# Reading an antibody interface on a DUF4277 domain, one variant at a time

The target is a DUF4277 domain-containing protein from Cyanophyceae, and the binder is an antibody Fv. Every structure and every verdict here is computed; nothing was measured at the bench.

Target: MAHLPQQIISERIDDVVLLLEVMKKMGLPEILNQYLPRHWKQEGLDWGWVACIWLSYIISQGDHRKVRVREWVEQRHYTIEQVCGIKIRETDFTDDRLGILLKRLSKPETWK

Starting binder, VH then VL: VH: EVKLVESGGDLVKPGGSLKLSCAASGFSISHYFMSWVRQTPDKRLEWVATISASGRKTYYPDSVKGRFTISRDNAKNTLYLQIDSLKSEDTAIYFCARDDDDFGMSYWGQGTSVTVSS VL: DIVMTQSPATLSVTPGDRVSLSCRASQTVEFYLHWYQQKSHESPRLLIKFGDILESGIPSRFSGSGSGSDFTLSINSVEPEDVGVYYCQNVNEPPPTFGGGTKLEIK

Co-folded model of the target and the binder:
Amino acid sequence: MAHLPQQIISERIDDVVLLLEVMKKMGLPEILNQYLPRHWKQEGLDWGWVACIWLSYIISQGDHRKVRVREWVEQRHYTIEQVCGIKIRETDFTDDRLGILLKRLSKPETWK
Amino acid sequence: EVKLVESGGDLVKPGGSLKLSCAASGFSISHYFMSWVRQTPDKRLEWVATISASGRKTYYPDSVKGRFTISRDNAKNTLYLQIDSLKSEDTAIYFCARDDDDFGMSYWGQGTSVTVSS
Amino acid sequence: DIVMTQSPATLSVTPGDRVSLSCRASQTVEFYLHWYQQKSHESPRLLIKFGDILESGIPSRFSGSGSGSDFTLSINSVEPEDVGVYYCQNVNEPPPTFGGGTKLEIK
């Protein structure tokens, strides 16, 4: 019997699935998109999903992990896409993309 | 590793046409916005066309709209700019650039020279 | 169209000097402003994104500041290889317009 071993990337995938399902059922990505509009040259994941996935990383990893958000997402790529019903580009979670999200969230007009 | 090589620049008469090419290597253009920027003899930079990664959206300034057409062939990893109804003010070095969405044009080719002269 | 005005047009400096290049927009571009360097006989090179984010591979002596309509590119200690022309670019809305450039010279 030949069996291709399935590599389990991380046991933290389980709490990521729960976190993302809750956020999806709340409609949180859609709500955030209302306040975080896309730039005219932006193709890729809407800001609501970038924020929700990044928040899930923060909650799931807690402290002192050396794995960056981009690597964490890449290791869980298929799981996240399946749970959320989305497509993730290789550039959606770069340091620069996440930095723009922080700039957008820090503006007072976003919080009206 | 990332490389962009423009070609197709020439000396043409007003009213003429050219097709510029930009061959990309080291990355797939299918994942990126791609842009053309020209540099006029006075060294000013002017953006002239952008095409989205999907190819569904194209953008042009009013100065070239209707005369210039940006296109891409993802199978050949090549970007094109068709320039029609050429005017003397279109004289410039034309650069192809990988346009990383709103992050700026991270890689540029060496440019191809277009001269429009009677 | 958003007009980008750069000053000074030419800046002559001694190696080691700290310099500042100004870029002003005719209306707000928020933080959607990029800086490029073009050395003689070369293509432009992206230096700084979104007013203050240094592009990978760019020396740390370069920095950017500002938002809205008033932006500054700073070089902490100018080196001879920094000679060239520096352009700012609005990307807040189309058309993404460039400034006229600031030429940096040694001497």

Binder residues carry the prefix HC or LC and are numbered sequentially along each chain; residues without a prefix belong to the target.

The modelled site joins helix residues W47, D96, R97, I100, K103 and R104 to loop residues such as H39, W40, K41, E43 and R89. It is rich in positive charge, with acidic spots at E43 and D96 and an aromatic surface at W40. In the starting model, HC aspartates face K41, R89 and R97, HC Y59 and the LC CDR3 cover W40, and the LC CDR1 and CDR2 reach I100, K103 and R104.

Each variant below is compared with the parent sequence, meaning the best design so far.

## HC S52N, HC A53D and HC F103I

What happens to affinity for the target when S52N and A53D in CDR-H2 and F103I in CDR-H3 are introduced into the binder?

Prediction: Affinity holds about steady, and the parent sequence stays as it is. HC S52 hydrogen-bonds E43, but N52 hardly reaches it. HC D53 gives up a backbone hydrogen bond to E43 and sits near that like charge, yet gains a salt bridge with R89. HC I103 still packs on D96 but no longer on R97. Gains and losses may roughly cancel.

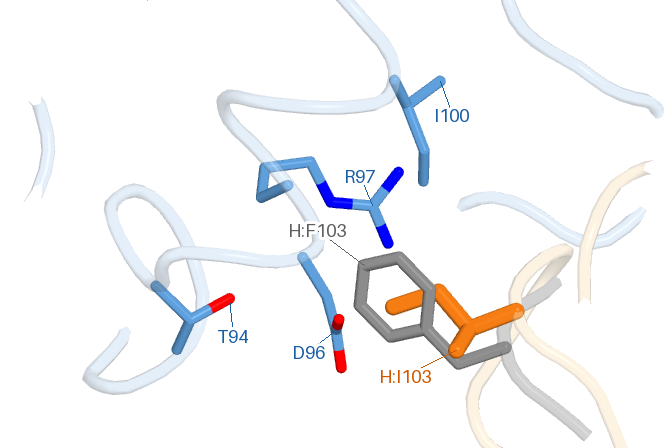
Close-up of HC F103I near target residues D96, R97 and I100, with the old side chain gray, the new one orange and the target blue. In every panel, a dashed line is a polar contact in that particular model; the text counts only contacts that most of the models share.

## HC S54N, LC Y32N, LC D52N and LC P94L

What would you expect if HC S54N (CDR-H2), LC Y32N (CDR-L1), LC D52N (CDR-L2) and LC P94L (CDR-L3) were applied together and tested against the target?

Prediction: Expect much weaker binding. The parent sequence is kept. There, HC S54 hydrogen-bonds E43, LC Y32 packs on H39 and hydrogen-bonds R104, LC D52 forms a salt bridge with K103, and LC P94 packs on W40. The variant's modelled pose is too uncertain to show what replaces these contacts. One likely cost is the lost negative charge opposite K103.

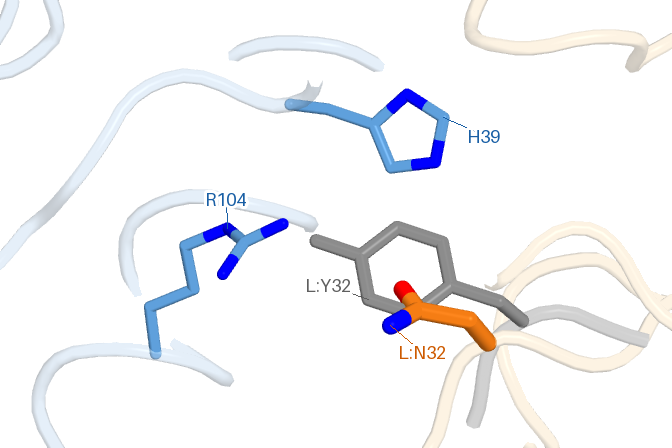
Close-up of LC Y32N near target residues H39 and R104.

## HC A53N, HC D101W, HC F103W and LC F31E

What does combining HC A53N (CDR-H2), HC D101W and HC F103W (CDR-H3) and LC F31E (CDR-L1) do to binding?

Prediction: It weakens binding, so the parent sequence carries on. In it, HC A53 makes a backbone hydrogen bond to E43, HC D101 bridges R89 and R97, HC F103 packs on D96 and R97, and LC F31 covers I100, K103 and R104. The variant's new contacts cannot be read reliably. Tryptophan at HC 101 has no charge to offer the two arginines, which may contribute.

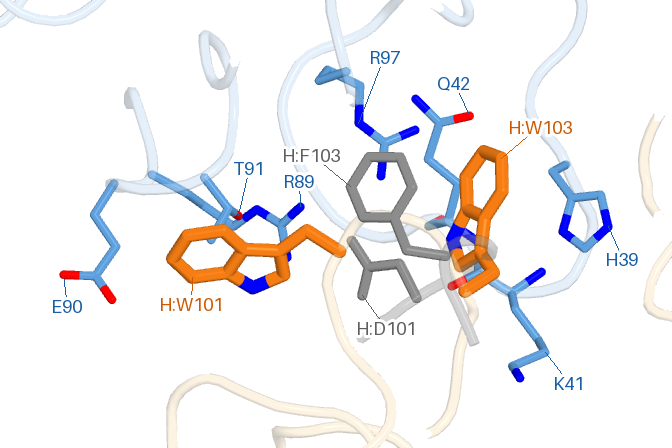
Close-up of HC D101W and HC F103W, laid onto the earlier design's pose, near target residues K41, R89 and R97.

## HC D101R, HC F103W and LC F31Y

Would you expect HC D101R and HC F103W in CDR-H3, with LC F31Y in CDR-L1, to loosen this binder's hold on the target?

Prediction: Yes, it loosens, and the parent sequence is retained. HC D101 starts out bridging R89 and R97, HC F103 packs on D96 and R97, and LC F31 lies against I100, K103 and R104. No trustworthy pose shows the replacements at work. Still, arginine at HC 101 puts positive charge where the target is already positive, a plausible source of repulsion.

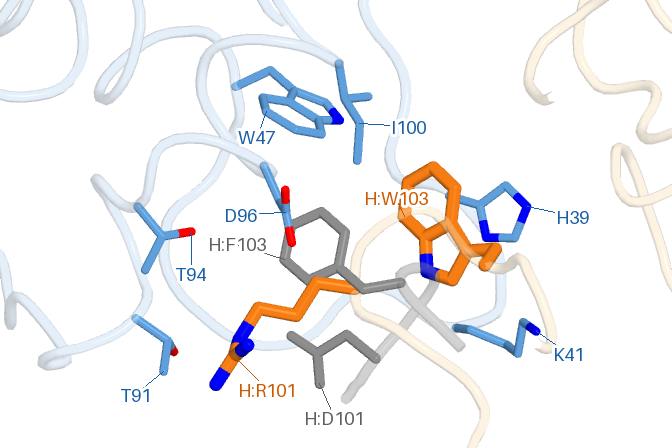
Close-up of HC D101R and HC F103W near target residues H39, K41, W47 and D96.

## HC F33D, LC Y32V and LC V91I

What happens to affinity when HC F33D (CDR-H1), LC Y32V (CDR-L1) and LC V91I (CDR-L3) are introduced?

Prediction: Affinity stays about level; the parent sequence does not change. HC F33 packs on K41 and E43, whereas D33 sits near E43 with like charge. LC V32 loses most of tyrosine's contact with H39 and R104. LC I91 keeps the backbone hydrogen bonds to H39 and W40. Elsewhere, HC Y59 gains packing on K41 but loses its hydrogen bond to W40's backbone. Small compensations may explain the level result, though the contacts do not settle it.

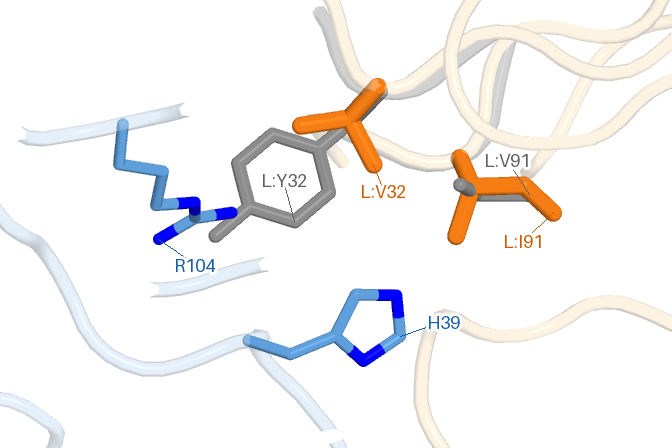
Close-up of LC Y32V and LC V91I, with the old binder laid onto the new pose, near target residues H39 and R104.

## HC A53P, HC D99S, HC D102T and LC Y32L

What would you expect if HC A53P (CDR-H2), HC D99S and HC D102T (CDR-H3) and LC Y32L (CDR-L1) were applied to the binder?

Prediction: Expect far weaker binding, leaving the parent sequence in place. Its HC A53 has a backbone hydrogen bond to E43, D99 a salt bridge with K41, and D102 a salt bridge with R97 plus packing on H39. LC Y32 packs on H39 and hydrogen-bonds R104. What the new side chains do remains unclear, as the model is not confident. Serine at HC 99 cannot supply the charge that faces K41, which may be part of the loss.

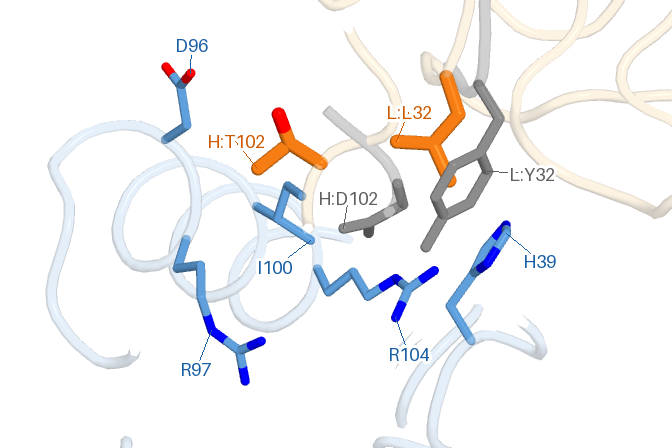
Close-up of HC D102T and LC Y32L near target residues H39, D96, R97 and R104.

## HC S54D, HC F103I, HC S106A and LC F31V

What do HC S54D (CDR-H2), HC F103I and HC S106A (CDR-H3) and LC F31V (CDR-L1) do to binding together?

Prediction: Nothing notable; binding holds about steady and the parent sequence remains. HC S54 trades hydrogen bonds to E43 for an aspartate close to that like charge. HC I103 keeps D96 but drops R97, and LC V31 keeps K103 but drops I100 and R104. HC 106 has no steady target contact either way. These losses would suggest some weakening, so the contacts do not explain the result.

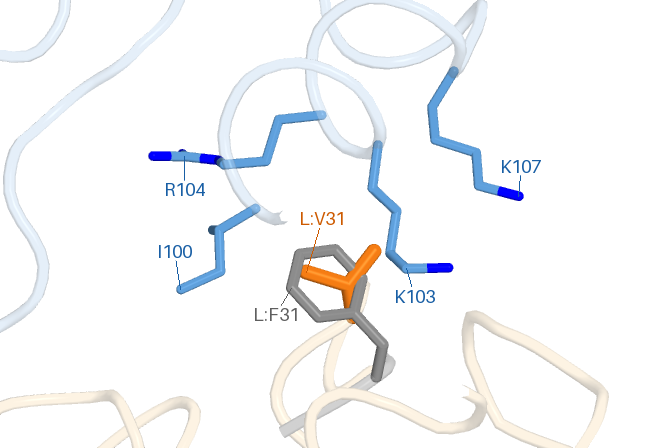
Close-up of LC F31V near target residues I100, K103, R104 and K107.

## HC S52R, HC Y59R, HC D101R and LC K49R

Would you expect HC S52R and HC Y59R in CDR-H2, HC D101R in CDR-H3 and LC K49R in the framework to loosen the hold on the target?

Prediction: Yes, it loosens greatly, and the parent sequence is kept. There, HC S52 hydrogen-bonds E43, Y59 packs on W40 and hydrogen-bonds its backbone, D101 bridges R89 and R97, and LC K49 bridges D96. The variant's pose is not dependable enough to trace new contacts. Reversed charge at HC 101, opposite two arginines, probably hurts.

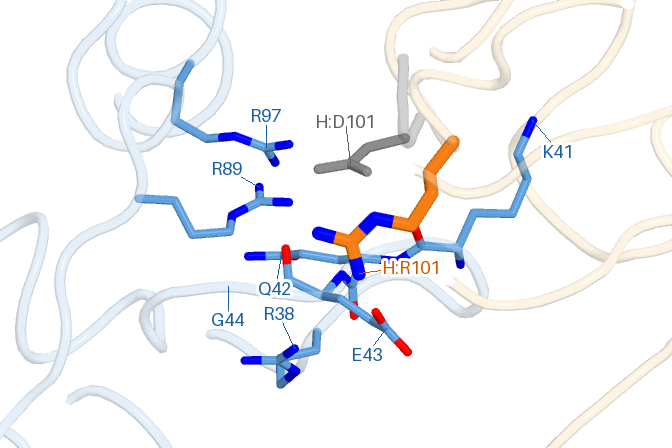
Close-up of HC D101R, laid onto the earlier design's pose, near target residues K41, E43, R89 and R97.

## HC Y59L, LC D52N and LC V91P

What happens to affinity when HC Y59L (CDR-H2), LC D52N (CDR-L2) and LC V91P (CDR-L3) are introduced into the binder?

Prediction: Affinity falls sharply. The parent sequence stands, with HC Y59 packed on W40 and hydrogen-bonded to its backbone, LC D52 bridging K103, and LC V91 making backbone hydrogen bonds to H39 and W40. The new arrangement is not modelled with confidence. Leucine has neither tyrosine's aromatic ring nor its hydroxyl, a likely handicap beside W40.

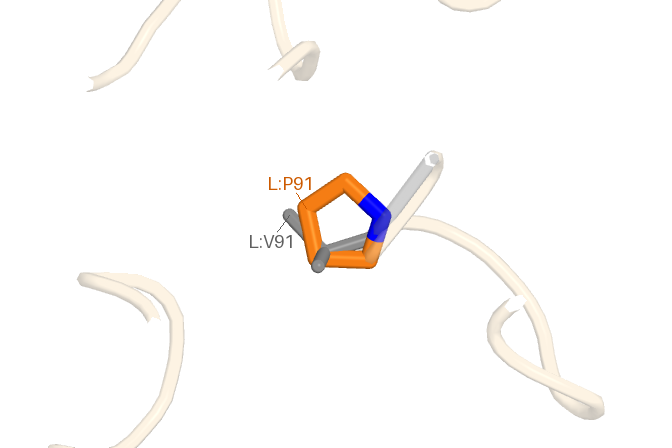
Close-up of LC V91P, with no target residue close enough to be drawn.

## HC F33W, HC S52N, LC I53D and LC E93K

What would you expect if HC F33W (CDR-H1), HC S52N (CDR-H2), LC I53D (CDR-L2) and LC E93K (CDR-L3) were applied and tested against the target?

Prediction: Expect stronger binding, probably. This variant becomes the parent sequence. HC W33 keeps the packing on K41 and E43 and adds a hydrogen bond to E43; HC N52 retains serine's hydrogen bond there. LC D53 replaces packing on K103 with a salt bridge, while LC 93 only grazes W40 before and after. Some hydrogen bonds from HC S54, Y59 and D101 disappear. The new opposite charge at K103 may help, but the changes are not separated.

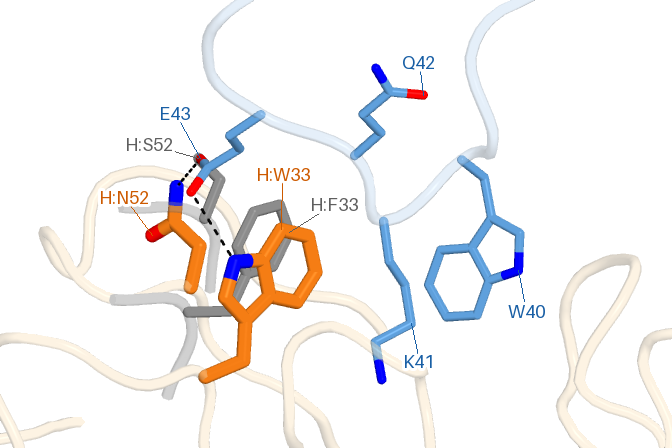
Close-up of HC F33W and HC S52N near target residues W40, K41 and E43.

## HC W33F, HC N52G and LC F50V

What do HC W33F (CDR-H1), HC N52G (CDR-H2) and LC F50V (CDR-L2) do to binding?

Prediction: Nothing notable; binding holds about steady, and the parent sequence is unchanged. HC F33 still packs on K41 and E43 but lacks tryptophan's hydrogen bond to E43, and HC G52 hardly meets E43. LC V50 keeps its packing on I100 and K103 and adds a backbone hydrogen bond to K103. Retained nonpolar packing may cushion the losses near E43.

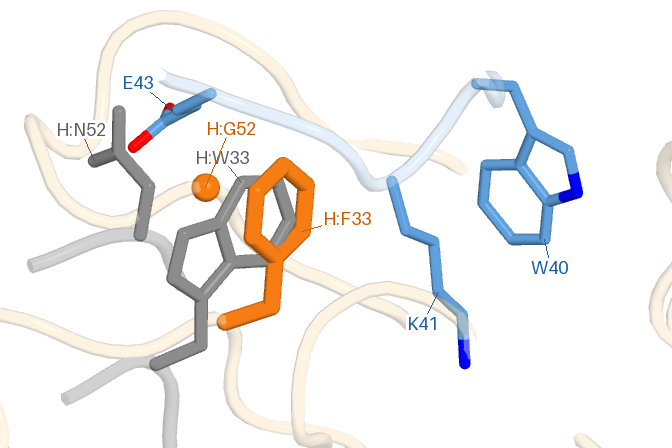
Close-up of HC W33F and HC N52G near target residues W40, K41 and E43.

## HC A53S, HC G104V and LC F31V

Would you expect HC A53S (CDR-H2), HC G104V (CDR-H3) and LC F31V (CDR-L1) to loosen this binder's hold on the target?

Prediction: No, it tightens it, and this variant is the new parent sequence. HC S53 makes only slight contact with E43 where alanine made none, and HC 104 has no steady target contact in either form. LC V31 keeps packing on K103 but gives up R104 and K107. Meanwhile the unchanged HC D101 gains a salt bridge with R89, which may help; how these changes bring that about is not evident.

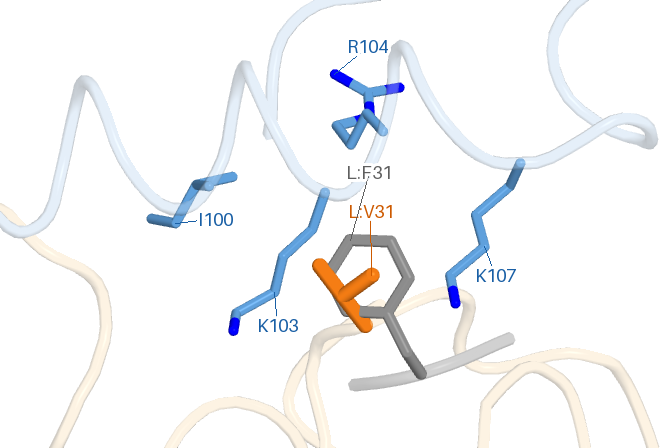
Close-up of LC F31V near target residues I100, K103, R104 and K107.

## HC K57L, HC Y59N and LC P94E

What happens to affinity when HC K57L and HC Y59N (CDR-H2) and LC P94E (CDR-L3) are introduced?

Prediction: Affinity drops a great deal, so the parent sequence is carried forward untouched. HC K57 has a faint contact with E43 that leucine loses. HC Y59 packs on W40, but N59 scarcely touches it. LC E94 still packs on W40, as proline does. Losing the aromatic ring at HC 59 is a plausible contributor.

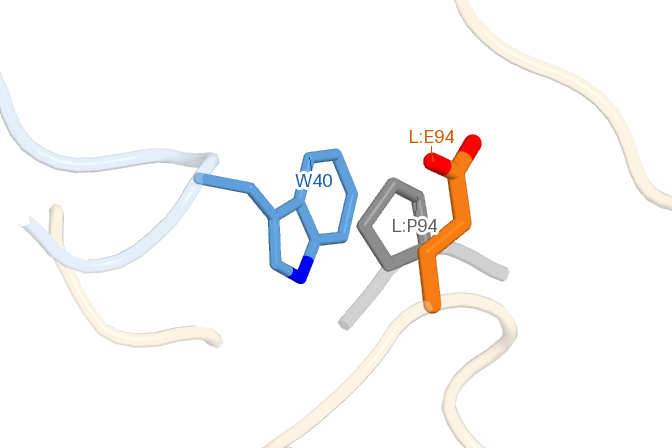
Close-up of LC P94E near target residue W40.

## HC D101E, LC D53Y, LC K93Y and LC P94G

What would you expect if HC D101E (CDR-H3), LC D53Y (CDR-L2) and LC K93Y and LC P94G (CDR-L3) were applied to the binder?

Prediction: Expect much weaker binding, with no change to the parent sequence. In it, HC D101 bridges R89 and hydrogen-bonds T91, LC D53 bridges K103 though it lies near D96, LC K93 grazes W40, and LC P94 packs on W40. The variant's own contacts are too poorly resolved to compare. Tyrosine at LC 53 gives up the charge facing K103, a possible cause.

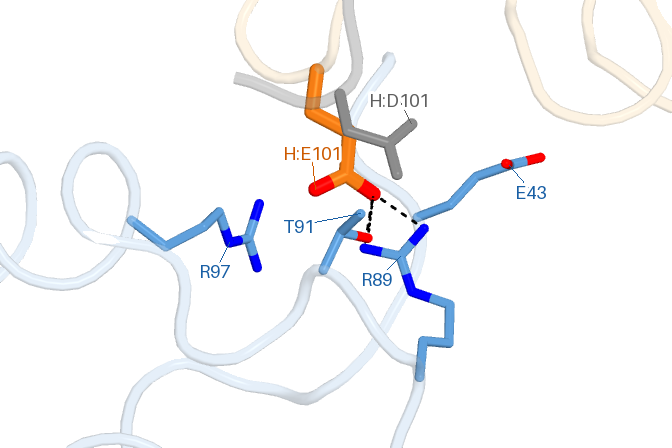
Close-up of HC D101E near target residues E43, R89, T91 and R97.

## HC N52F, HC D102R and HC F103N

What do HC N52F (CDR-H2) and HC D102R and HC F103N (CDR-H3) do to binding?

Prediction: They weaken it severely, and the parent sequence survives. HC F52 packs on E43 instead of hydrogen-bonding it. HC D102 bridges R97 and hydrogen-bonds T94, while R102 faces R97 with like charge and packs on I100. HC F103 packs on H39, K41, Q42 and I100; N103 keeps only K41, with an added hydrogen bond. Repulsion between R102 and R97 may be one cause.

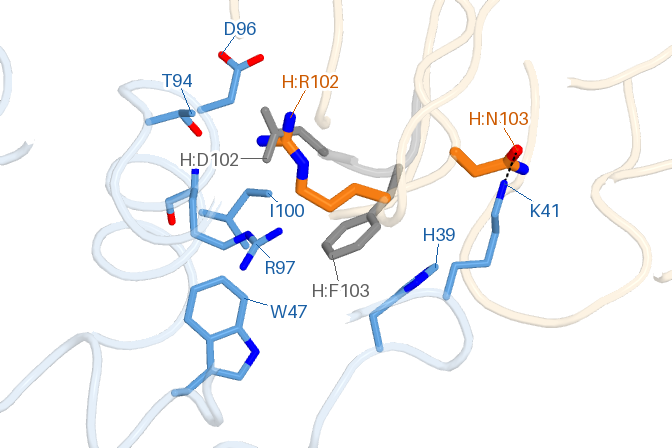
Close-up of HC D102R and HC F103N near target residues H39, K41, D96, R97 and I100.

## HC D102N, LC V91L and LC P94V

Would you expect HC D102N (CDR-H3), with LC V91L and LC P94V (CDR-L3), to loosen the hold on the target?

Prediction: No, it tightens it, and the variant becomes the parent sequence. HC D102 bridges R97 but also sits near D96, a like charge. HC N102 hydrogen-bonds both T94 and R97 and still packs on D96. LC L91 keeps the backbone hydrogen bonds to H39 and W40, and LC V94 keeps packing on W40. HC F103 also gains packing on W47 and R97. Removing the clash of charge with D96 may help, though three changes share the result.

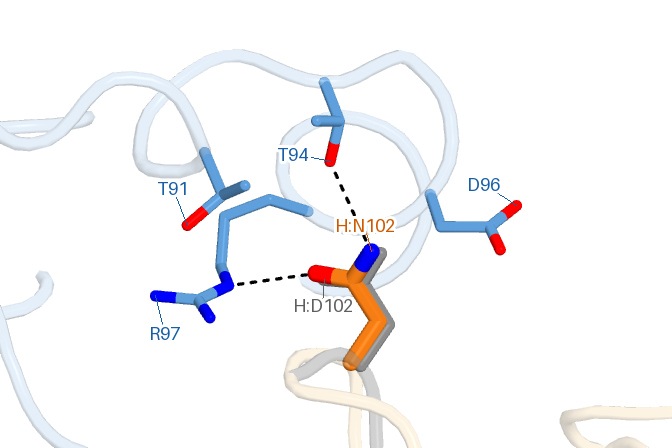
Close-up of HC D102N near target residues T91, T94, D96 and R97.

## HC D99E, HC F103W and LC P96L

What happens to affinity when HC D99E and HC F103W (CDR-H3) and LC P96L (CDR-L3) are introduced into the binder?

Prediction: Affinity falls, and the parent sequence holds its place. HC E99 keeps the salt bridge with K41 but loses D99's packing and backbone hydrogen bond. HC W103 gains a hydrogen bond to K41's backbone but no longer packs on W47 or I100. LC L96 stays packed on W40. HC D101 also loses its salt bridge with R89. The larger tryptophan may fit less well than phenylalanine.

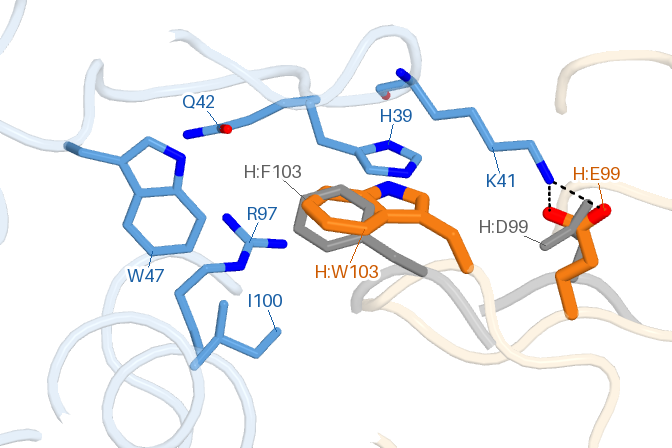
Close-up of HC D99E and HC F103W near target residues K41, W47, R97 and I100.

## HC N52Y, HC D101E and LC D52S

What would you expect if HC N52Y (CDR-H2), HC D101E (CDR-H3) and LC D52S (CDR-L2) were applied and tested against the target?

Prediction: Expect weaker binding, likely; the parent sequence stays. HC Y52 packs on E43 in place of asparagine's hydrogen bond. HC E101 keeps the salt bridge with R89 and the hydrogen bonds to T91 and R97, but not the salt bridge with R97. LC S52 hydrogen-bonds K103 where aspartate formed a salt bridge. That lost charge may matter.

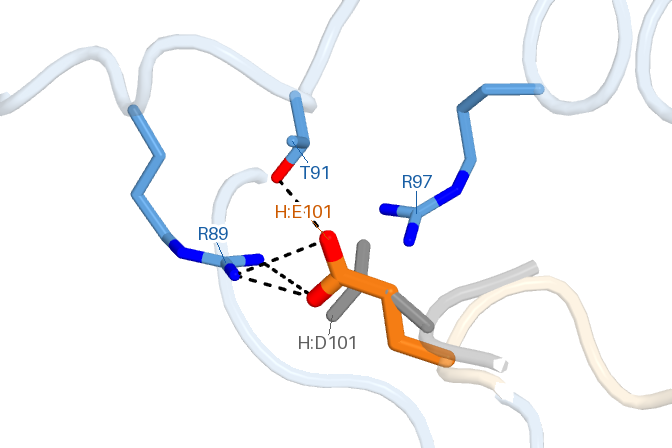
Close-up of HC D101E near target residues R89, T91 and R97.

## The overall best design

The overall best is the parent sequence that took up HC D102N, LC V91L and LC P94V, on top of the two sets of changes carried forward before it. Its binding is predicted to be far stronger than the starting binder's, and its modelled interface is confident.

Final binder, VH then VL: VH: EVKLVESGGDLVKPGGSLKLSCAASGFSISHYWMSWVRQTPDKRLEWVATINSSGRKTYYPDSVKGRFTISRDNAKNTLYLQIDSLKSEDTAIYFCARDDDNFVMSYWGQGTSVTVSS VL: DIVMTQSPATLSVTPGDRVSLSCRASQTVEVYLHWYQQKSHESPRLLIKFGDDLESGIPSRFSGSGSGSDFTLSINSVEPEDVGVYYCQNLNKVPPTFGGGTKLEIK

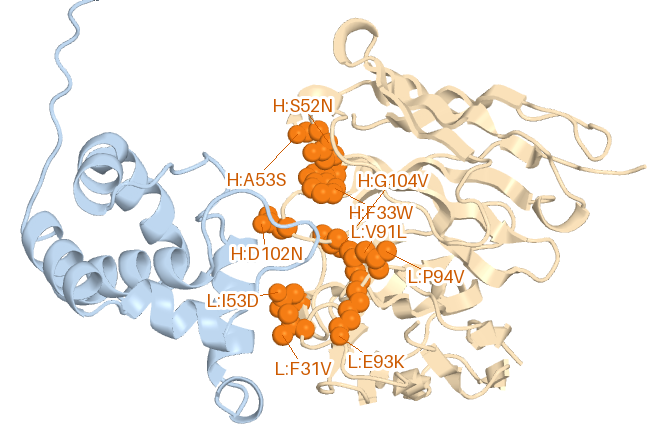
The whole final complex, with the target pale blue, the binder pale orange and the side chains that differ from the start as orange spheres.

## What this target wants from a binder

The predictions favor negative charge set against the target's basic residues. HC D99 faces K41, HC D101 faces R89 and R97, and LC D52 and D53 face K103. Every replacement tried at HC 99, HC 101 and LC 52 accompanies a loss, even glutamate at the two heavy-chain positions, so aspartate is the safer choice. Those changes always came in company, so each one's share is unknown. Charge is not wanted everywhere: HC 102, between D96 and R97, does well as asparagine, while arginine and threonine there appear in much weaker variants.

Around W40, keep HC Y59; arginine, leucine and asparagine all come with large losses. LC 94 is less simple. Valine appears in a better variant, but leucine, glutamate and glycine in much weaker ones, so packing alone is no guarantee. LC 91 works through its backbone: isoleucine and leucine are tolerated, while proline arrives with a large loss.

HC F103 is the central hydrophobic contact, spanning H39 to I100. Isoleucine is tolerated in the early variants; tryptophan and asparagine accompany losses. Near E43, a small polar residue suits HC 52, and bulky or positive ones are best avoided, but the evidence for tryptophan over phenylalanine at HC 33 is weak. At LC 31, valine is acceptable despite touching less of the target. The predictions favor keeping these anchors and testing changes singly, since most lessons here rest on changes made together.